# Reading a nanobody interface on a bacterial phosphatase

The starting design was a 113-residue nanobody, modelled against 3-deoxy-D-manno-octulosonate 8-phosphate phosphatase from Flavobacteriales.

Target sequence: MNYKEKLNTIKTFVFDIDGVFTNGLITVDSVGNESRSFSTKDGIAVKYAIEIGYNIAIISGAKNEGIRLRLNRLGVKNIFLGSNNKLKDLENYLKSNNLSKDDTVYMGDDIPDISPMLVVGLSTCPFDAVPQVRDVSDYISPIKGGHGCVRDIIEQTLKVQENWKLKNSNQNI

Starting nanobody: QVQLQESGGGLVQPGGSLRLSCAASGTSISSRKMGWYRQAPGKERELVASINSAGLTGYAESVEGRFTISRDNVKNTLYLQMNSLKPEDTAMYYCRDRMSSSWGQGTQVTVSS

In silico complex, binder last:
Amino acid sequence: MNYKEKLNTIKTFVFDIDGVFTNGLITVDSVGNESRSFSTKDGIAVKYAIEIGYNIAIISGAKNEGIRLRLNRLGVKNIFLGSNNKLKDLENYLKSNNLSKDDTVYMGDDIPDISPMLVVGLSTCPFDAVPQVRDVSDYISPIKGGHGCVRDIIEQTLKVQENWKLKNSNQNI
Amino acid sequence: QVQLQESGGGLVQPGGSLRLSCAASGTSISSRKMGWYRQAPGKERELVASINSAGLTGYAESVEGRFTISRDNVKNTLYLQMNSLKPEDTAMYYCRDRMSSSWGQGTQVTVSS
Repeated sequence: MNYKEKLNTIKTFVFDIDGVFTNGLITVDSVGNESRSFSTKDGIAVKYAIEIGYNIAIISGAKNEGIRLRLNRLGVKNIFLGSNNKLKDLENYLKSNNLSKDDTVYMGDDIPDISPMLVVGLSTCPFDAVPQVRDVSDYISPIKGGHGCVRDIIEQTLKVQENWKLKNSNQNI
Repeated sequence: QVQLQESGGGLVQPGGSLRLSCAASGTSISSRKMGWYRQAPGKERELVASINSAGLTGYAESVEGRFTISRDNVKNTLYLQMNSLKPEDTAMYYCRDRMSSSWGQGTQVTVSS
């Protein structure tokens, strides 16, 4: 299936966090604090896409509010943490914002992502997603989670639509 | 190029069943992501079921467990089995190649008490 034809109509990106924006590792200290590492390559792509009018939402089972703080800095407003049912959260988000599943990219990496991936217009995953997620993906990024796979799909989409016109600017990501 | 013809709609009582068919020509549906959509009066079209080229299926939450999408690659035909029908399932039903912008004429399903 030629996924690049579908990129022409994409208006919305929905991402998982762990294993997508991150490499899936969580550092836990002796009192239970969790830390994660995010790629700045993803940050610039997310921020730019939002600035020029694309819709970006996050659906994650993770509950750590540091995730919200990082994504808010990029301009992401639709952040659904602690998700117990990613399909329901996807459908609520799209309906509330008058957005179409057909114009939506979903990127996930593990089993809870499968049900939303099966209904969106374009299902995607990082290179190192679990085999079951790779099997339902319309596009598998050659880039691993936490290493730029989010930018990969955003940049390709915006290039196909002739909207990847990132100006030479000094943005903090 | 892709032509899709829906059939099998009708009037059915709540709790009843219908099977919709979608005959395809101009492409093999086995290589395409296919879907069933519905549109109730005054509402937007919504996806109810999807099947990818590998045969894996996804459903809107509102129909999961009641509807089953399938296809026959020999007949090049997509199906929607609808069980436990409810009045809110009343709509015009469309099949679609989800990688395409074109729509067929649809088939009406009416669930009335």

Residues are numbered sequentially along each chain, not by an antibody scheme. Nothing here was measured: every structure and every effect on binding was computed.

The nanobody sat on a patch of loops and short helices. Its Arg96 and Arg98, both in CDR3, formed salt bridges with the target's Asp102, while Lys33 in CDR1 paired with the target's Asp138. Leu56 in CDR2 rested on the target's Val136. From the framework, Tyr37 hydrogen-bonded to the target's Asp102, Leu47 lay against its Lys101 and Val119, and Glu61 reached its Asn85, Lys88 and Glu91.

Each mutant carried one swap and was compared with the parent, meaning the best design so far.

## 1. Methionine in place of Arg98

Besides pairing with the target's Asp102, Arg98 hydrogen-bonded to the target backbone at Val119 and Val120, and through its own backbone to the target's Lys6. The predicted effect of methionine was to weaken binding.

The nanobody shifted to another pose, where Met98 only grazed the target's Leu118 and Val136. Methionine has neither the charge nor the hydrogen-bond donors of arginine, which probably cost the original pose an anchor.

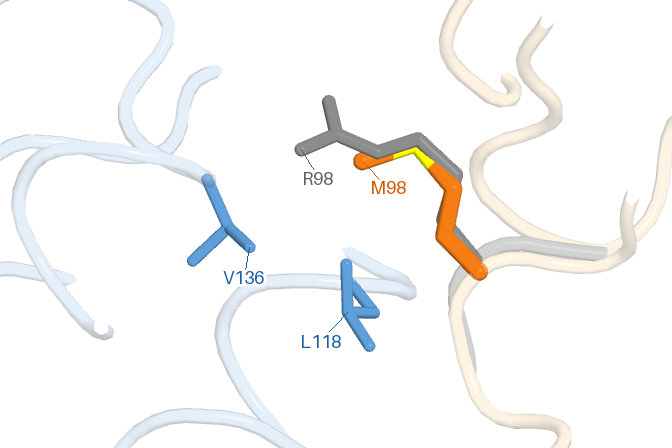
Methionine (orange) in place of Arg98 (gray) near the target's Leu118 and Val136 (blue), with the old binder laid onto the new pose. Dashes in these pictures mark polar contacts in a single prediction; the text counts only contacts that most of the models share.

## 2. Methionine in place of Gly58

Gly58, in CDR2, lightly touched the target's Leu118 and Val119. Set against the parent, this mutant's predicted binding was far inferior.

Met58 nestled against the target's Leu87, Ser115, Leu118 and Val119. Elsewhere contacts shuffled: the binder's Lys33 lost its hydrogen bond to the target's Gly121, and its Arg96 came near the like-charged target Lys6. The long side chain may have wedged the surfaces out of register.

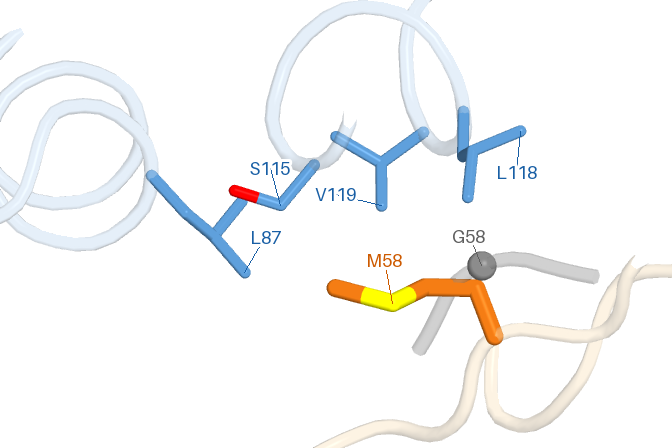
Methionine in place of Gly58, with the target's Leu87, Ser115, Leu118 and Val119.

## 3. Glutamate in place of Arg98

This swap reversed the charge facing the target's Asp102 and its backbone at Val119 and Val120. Carrying glutamate, the nanobody was predicted to bind far worse than the parent.

No reliable pose emerged. A carboxylate here would likely repel the aspartate, and it could not donate hydrogen bonds to backbone carbonyls.

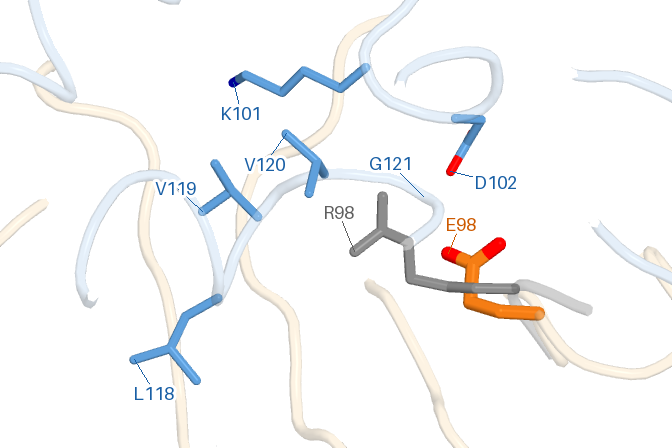
Glutamate in place of Arg98, laid onto the parent's pose, with the target's Lys101, Asp102 and Leu118 through Gly121.

## 4. Methionine in place of Thr57

Thr57, in CDR2, just brushed the target's Leu118. With methionine there, recognition of the target was expected to deteriorate sharply.

Met57 made the same faint contact, so the contacts do not explain the drop. Possibly the loop's shape depended on the branched threonine.

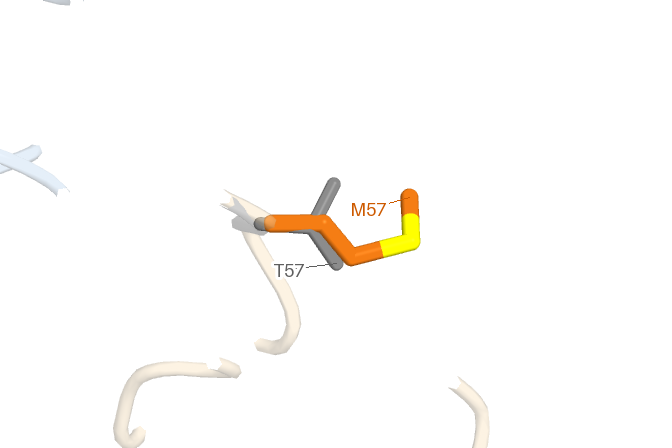
Methionine in place of Thr57, with no target residue close enough to be drawn.

## 5. Aspartate in place of Tyr59

Tyr59, also in CDR2, had only glancing contact with the target's Leu87 and Val119. What aspartate did to predicted binding was leave it about as it was.

Asp59 skimmed the same residues, though the binder's Leu47 came off the target's Lys101. The aromatic ring apparently contributed little. With no gain, the swap was not kept.

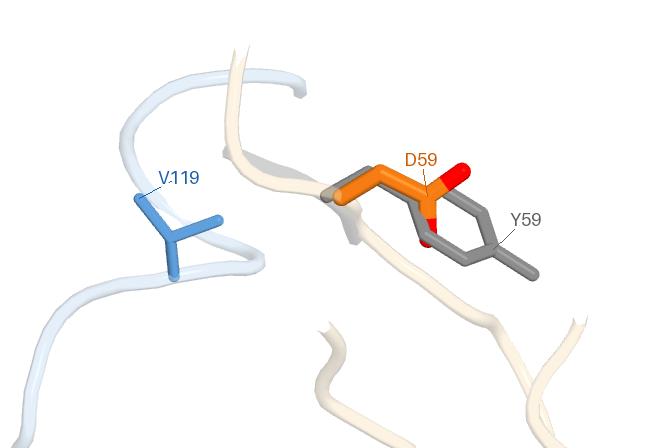
Aspartate in place of Tyr59, beside the target's Val119.

## 6. Aspartate in place of Arg96

Arg96 reached from CDR3 to form a salt bridge with the target's Asp102. Compared with the parent's, the aspartate mutant's computed binding proved much poorer.

The nanobody had no pose that could be trusted. An attractive pair would have become two neighboring negative charges, a likely reason for the loss.

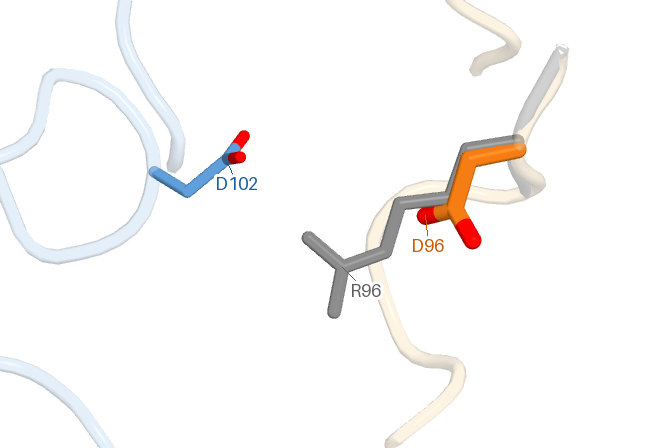
Aspartate in place of Arg96, laid onto the parent's pose, with the target's Asp102.

## 7. Valine in place of Arg96

Here a small, neutral side chain replaced the arginine paired with the target's Asp102. With valine, the nanobody was modelled as binding worse than the parent.

Val96 made no consistent contact. The binder's Arg98 also lost its hydrogen bond to the target's Val120, and the binder's Met99 left the target's Lys6. The drop was smaller than with aspartate, consistent with losing an attraction without adding a repulsion.

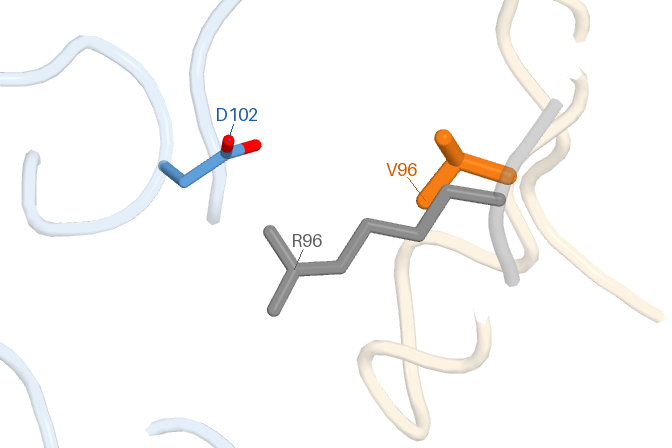
Valine in place of Arg96, with the target's Asp102.

## 8. Phenylalanine in place of Ser31

Ser31, in CDR1, had no lasting contact with the target. Once phenylalanine went in, predicted recognition fell steeply.

Phe31 had no lasting contact either, which leaves the result unexplained. The ring might have disturbed the loop that carries the binder's Lys33.

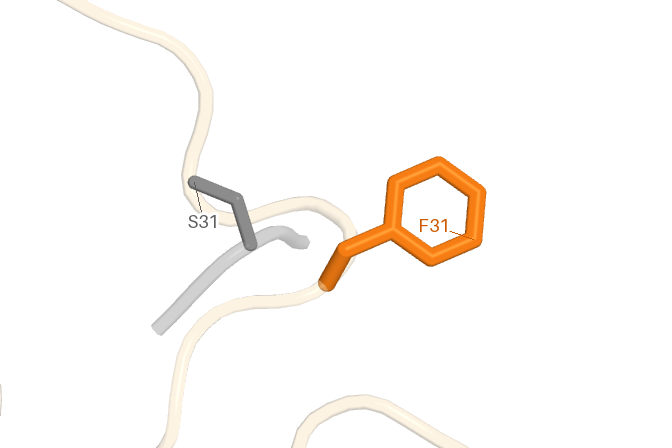
Phenylalanine in place of Ser31, with no target residue near enough to show.

## 9. Alanine in place of Gly58

This swap added a methyl group where glycine had brushed the target's Leu118 and Val119. Its computed effect was to leave binding essentially unchanged.

Ala58 settled against the target's Leu118. Meanwhile the binder's Leu47 lost the target's Lys101, and its Glu61 lost the target's Asn85 and Lys88. There seemed to be room for a methyl group, though not for methionine. The parent kept its glycine.

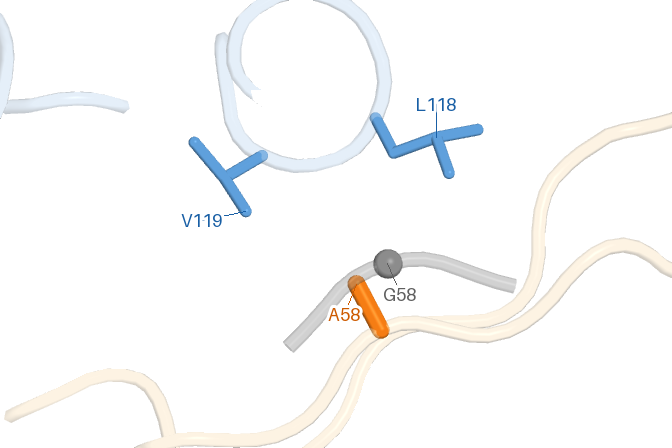
Alanine in place of Gly58, with the target's Leu118 and Val119.

## 10. Tyrosine in place of Ser50

Ser50, in CDR2, was just within reach of the target's Leu118. Beside the parent, the tyrosine mutant came out far inferior in predicted binding.

The nanobody docked differently, with Tyr50 against the target's Asp138. The original arrangement probably had no space for so large a ring.

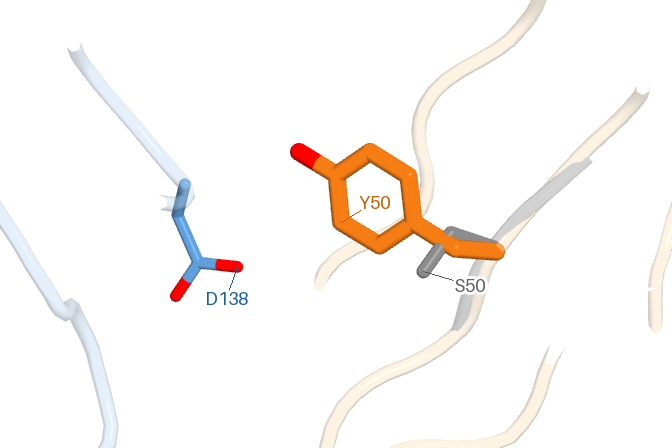
Tyrosine in place of Ser50 near the target's Asp138, with the old binder laid onto the new pose.

## 11. Tryptophan in place of Arg96

This mutant traded Arg96's salt bridge to the target's Asp102 for a large aromatic ring. Carrying it, the nanobody was expected to bind much worse than the parent.

Its placement on the target became uncertain. Like valine, tryptophan removed the charge, and its rigid bulk may have crowded the site as well.

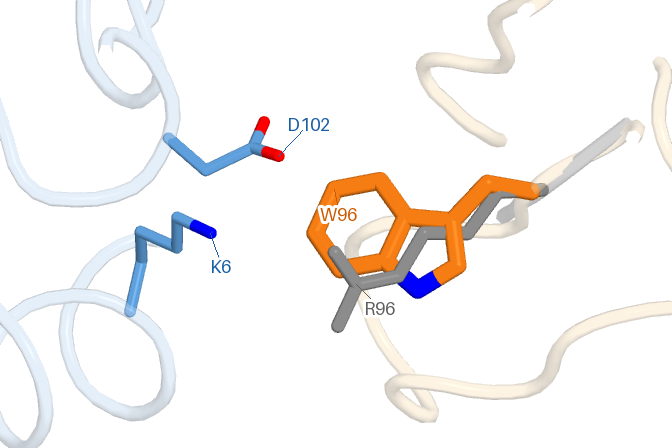
Tryptophan in place of Arg96, laid onto the parent's pose, with the target's Lys6 and Asp102.

## 12. Phenylalanine in place of Ala54

Ala54, in CDR2, did not consistently touch the target. With phenylalanine there, modelled recognition declined sharply.

The pose changed, and Phe54 lay against the target's Lys101, Asp102 and Val119 through Gly121, the patch the binder's Arg98 had helped cover. The exposed ring may have favored a competing arrangement that gave up the original polar anchors.

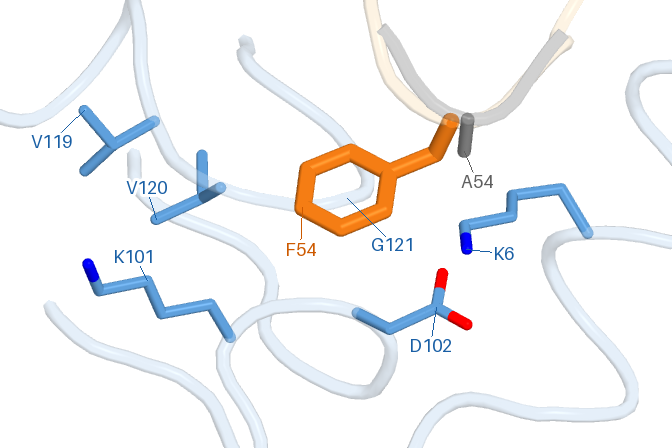
Phenylalanine in place of Ala54 near the target's Lys6, Lys101, Asp102 and Val119 through Gly121, with the old binder laid onto the new pose.

## 13. Threonine in place of Lys33

Lys33 formed a salt bridge with the target's Asp138 and hydrogen-bonded to the target backbone at Val120 and Gly121. What threonine did to predicted binding was weaken it greatly.

No dependable pose was found. Short and uncharged, threonine presumably could neither reach that backbone nor balance the aspartate.

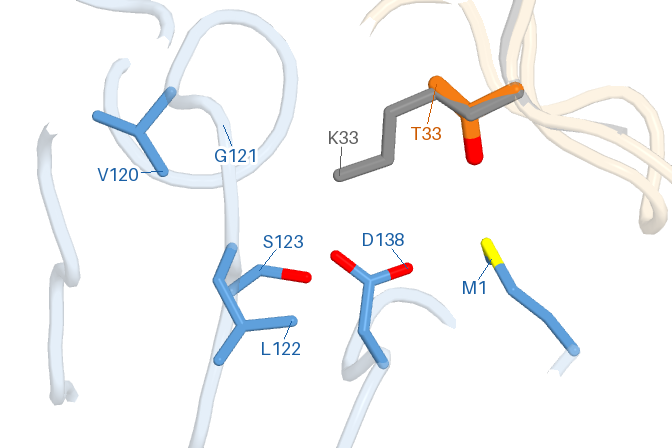
Threonine in place of Lys33, laid onto the parent's pose, with the target's Met1, Val120 through Ser123 and Asp138.

## 14. Serine in place of Asn52

Asn52, in CDR2, grazed the target's Leu118, Asp135 and Val136. Against the parent, the serine mutant's computed binding was inferior.

Ser52 no longer reached the target's Asp135. The binder's Ser50 and Leu56 gained contacts with the target's Leu118, while its Leu47, Glu61 and Arg98 lost contacts elsewhere. Asparagine may have helped position the loop, but these mixed changes give no clear cause.

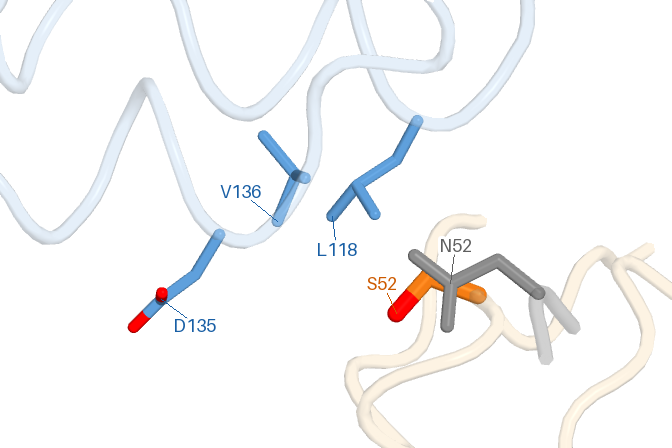
Serine in place of Asn52, with the target's Leu118, Asp135 and Val136.

## 15. Lysine in place of Ala54

This swap put a long, positive side chain where alanine had made no regular contact. Carrying lysine, the nanobody was predicted to bind better, and this mutant became the parent.

Lys54 lightly touched the target's Arg134 and Asp135, and the pose held. Unlike phenylalanine, a flexible, charged side chain is comfortable in water, and it may have been drawn toward the aspartate. Such faint contact makes that explanation tentative.

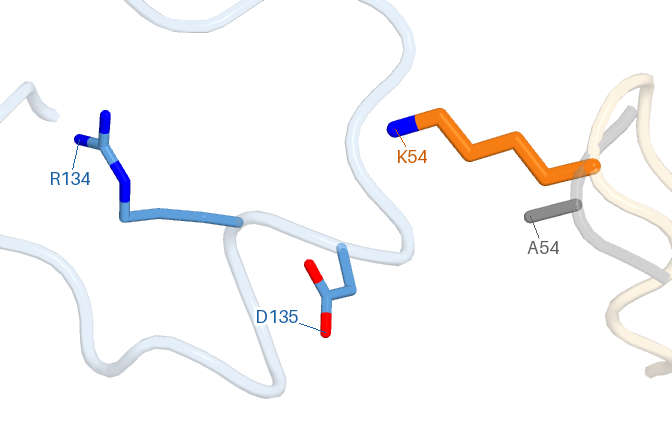
Lysine in place of Ala54, with the target's Arg134 and Asp135.

## 16. Tryptophan in place of Met99

In the parent, now carrying Lys54, Met99 of CDR3 rested against the target's Met1 and Lys6. With tryptophan there, recognition was expected to improve, and this swap was carried forward too.

Trp99 kept those contacts, spread onto the target's Tyr3, Leu122 and Asp138, and hydrogen-bonded to the target backbone at Gly121. The binder's Arg98 gave up its backbone hydrogen bond to the target's Lys6. Tryptophan likely suited this spot because its broad ring covered more surface while its NH found a polar partner.

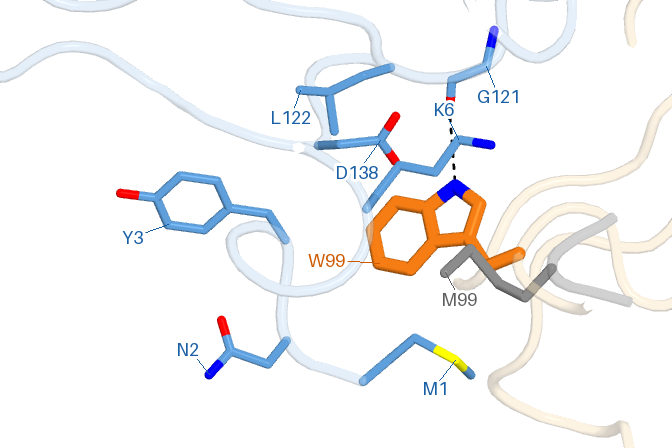
Tryptophan in place of Met99, with the target's Met1, Asn2, Tyr3, Lys6, Gly121, Leu122 and Asp138.

## 17. Lysine in place of Arg98

In the parent with Lys54 and Trp99, Arg98 still paired with the target's Asp102 and bonded to the target backbone at Val119 and Val120. The predicted effect of lysine was to weaken binding, so arginine stayed.

Lys98 kept the salt bridge and the bond to Val119 but missed Val120. The binder's Leu56 also left the target's Val136, though its Lys33 and Ser50 gained contacts. Charge alone seemed insufficient, perhaps because arginine's forked tip spans more acceptors than lysine's amine.

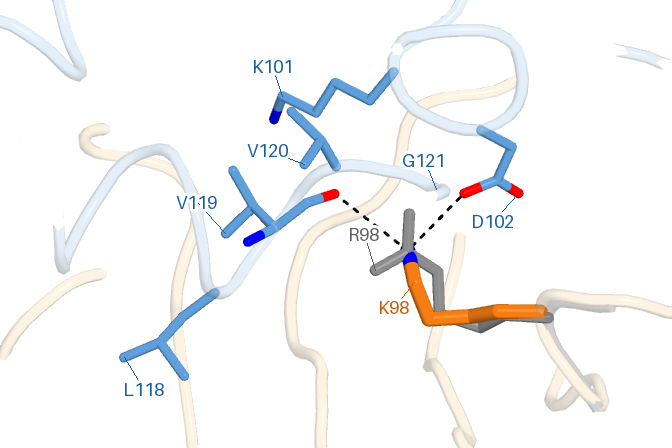
Lysine in place of Arg98, with the target's Lys101, Asp102 and Leu118 through Gly121.

## The best design

The best design carried lysine in place of Ala54 and tryptophan in place of Met99. It was predicted to bind far better than the starting nanobody, with a confidently modelled interface in which Lys54 now hydrogen-bonded to the target backbone at Asp135.

Final nanobody: QVQLQESGGGLVQPGGSLRLSCAASGTSISSRKMGWYRQAPGKERELVASINSKGLTGYAESVEGRFTISRDNVKNTLYLQMNSLKPEDTAMYYCRDRWSSSWGQGTQVTVSS

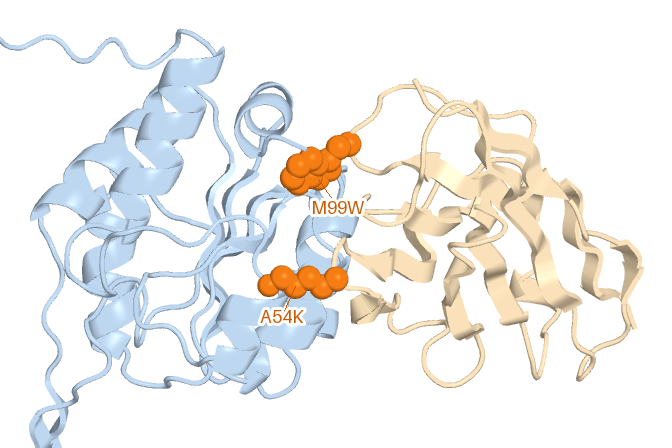
The whole final complex, with the target in pale blue, the nanobody in pale orange and the changed side chains, Lys54 and Trp99, as orange spheres.

## What this target wants

The predictions favored long, positive side chains facing the target's Asp102, Asp138 and backbone from Val119 to Gly121. On the binder, that meant Lys33, Arg96 and Arg98, with arginine preferred even to lysine at 98. They also favored tryptophan at binder position 99, against the target's N-terminal residues and Leu122, and lysine at 54, near the target's Asp135. The binder's Tyr37, Leu47, Leu56 and Glu61 completed the interface but were never swapped.

The predictions disfavored neutral or acidic replacements at binder positions 96 and 98, threonine at 33, serine at 52, aromatic rings at 31, 50 and 54, and methionine at 57 and 58. Alanine at 58 and aspartate at 59 were tolerated without gain. Added bulk was favored only where it extended an existing contact or reached a polar partner while leaving the charged anchors in place.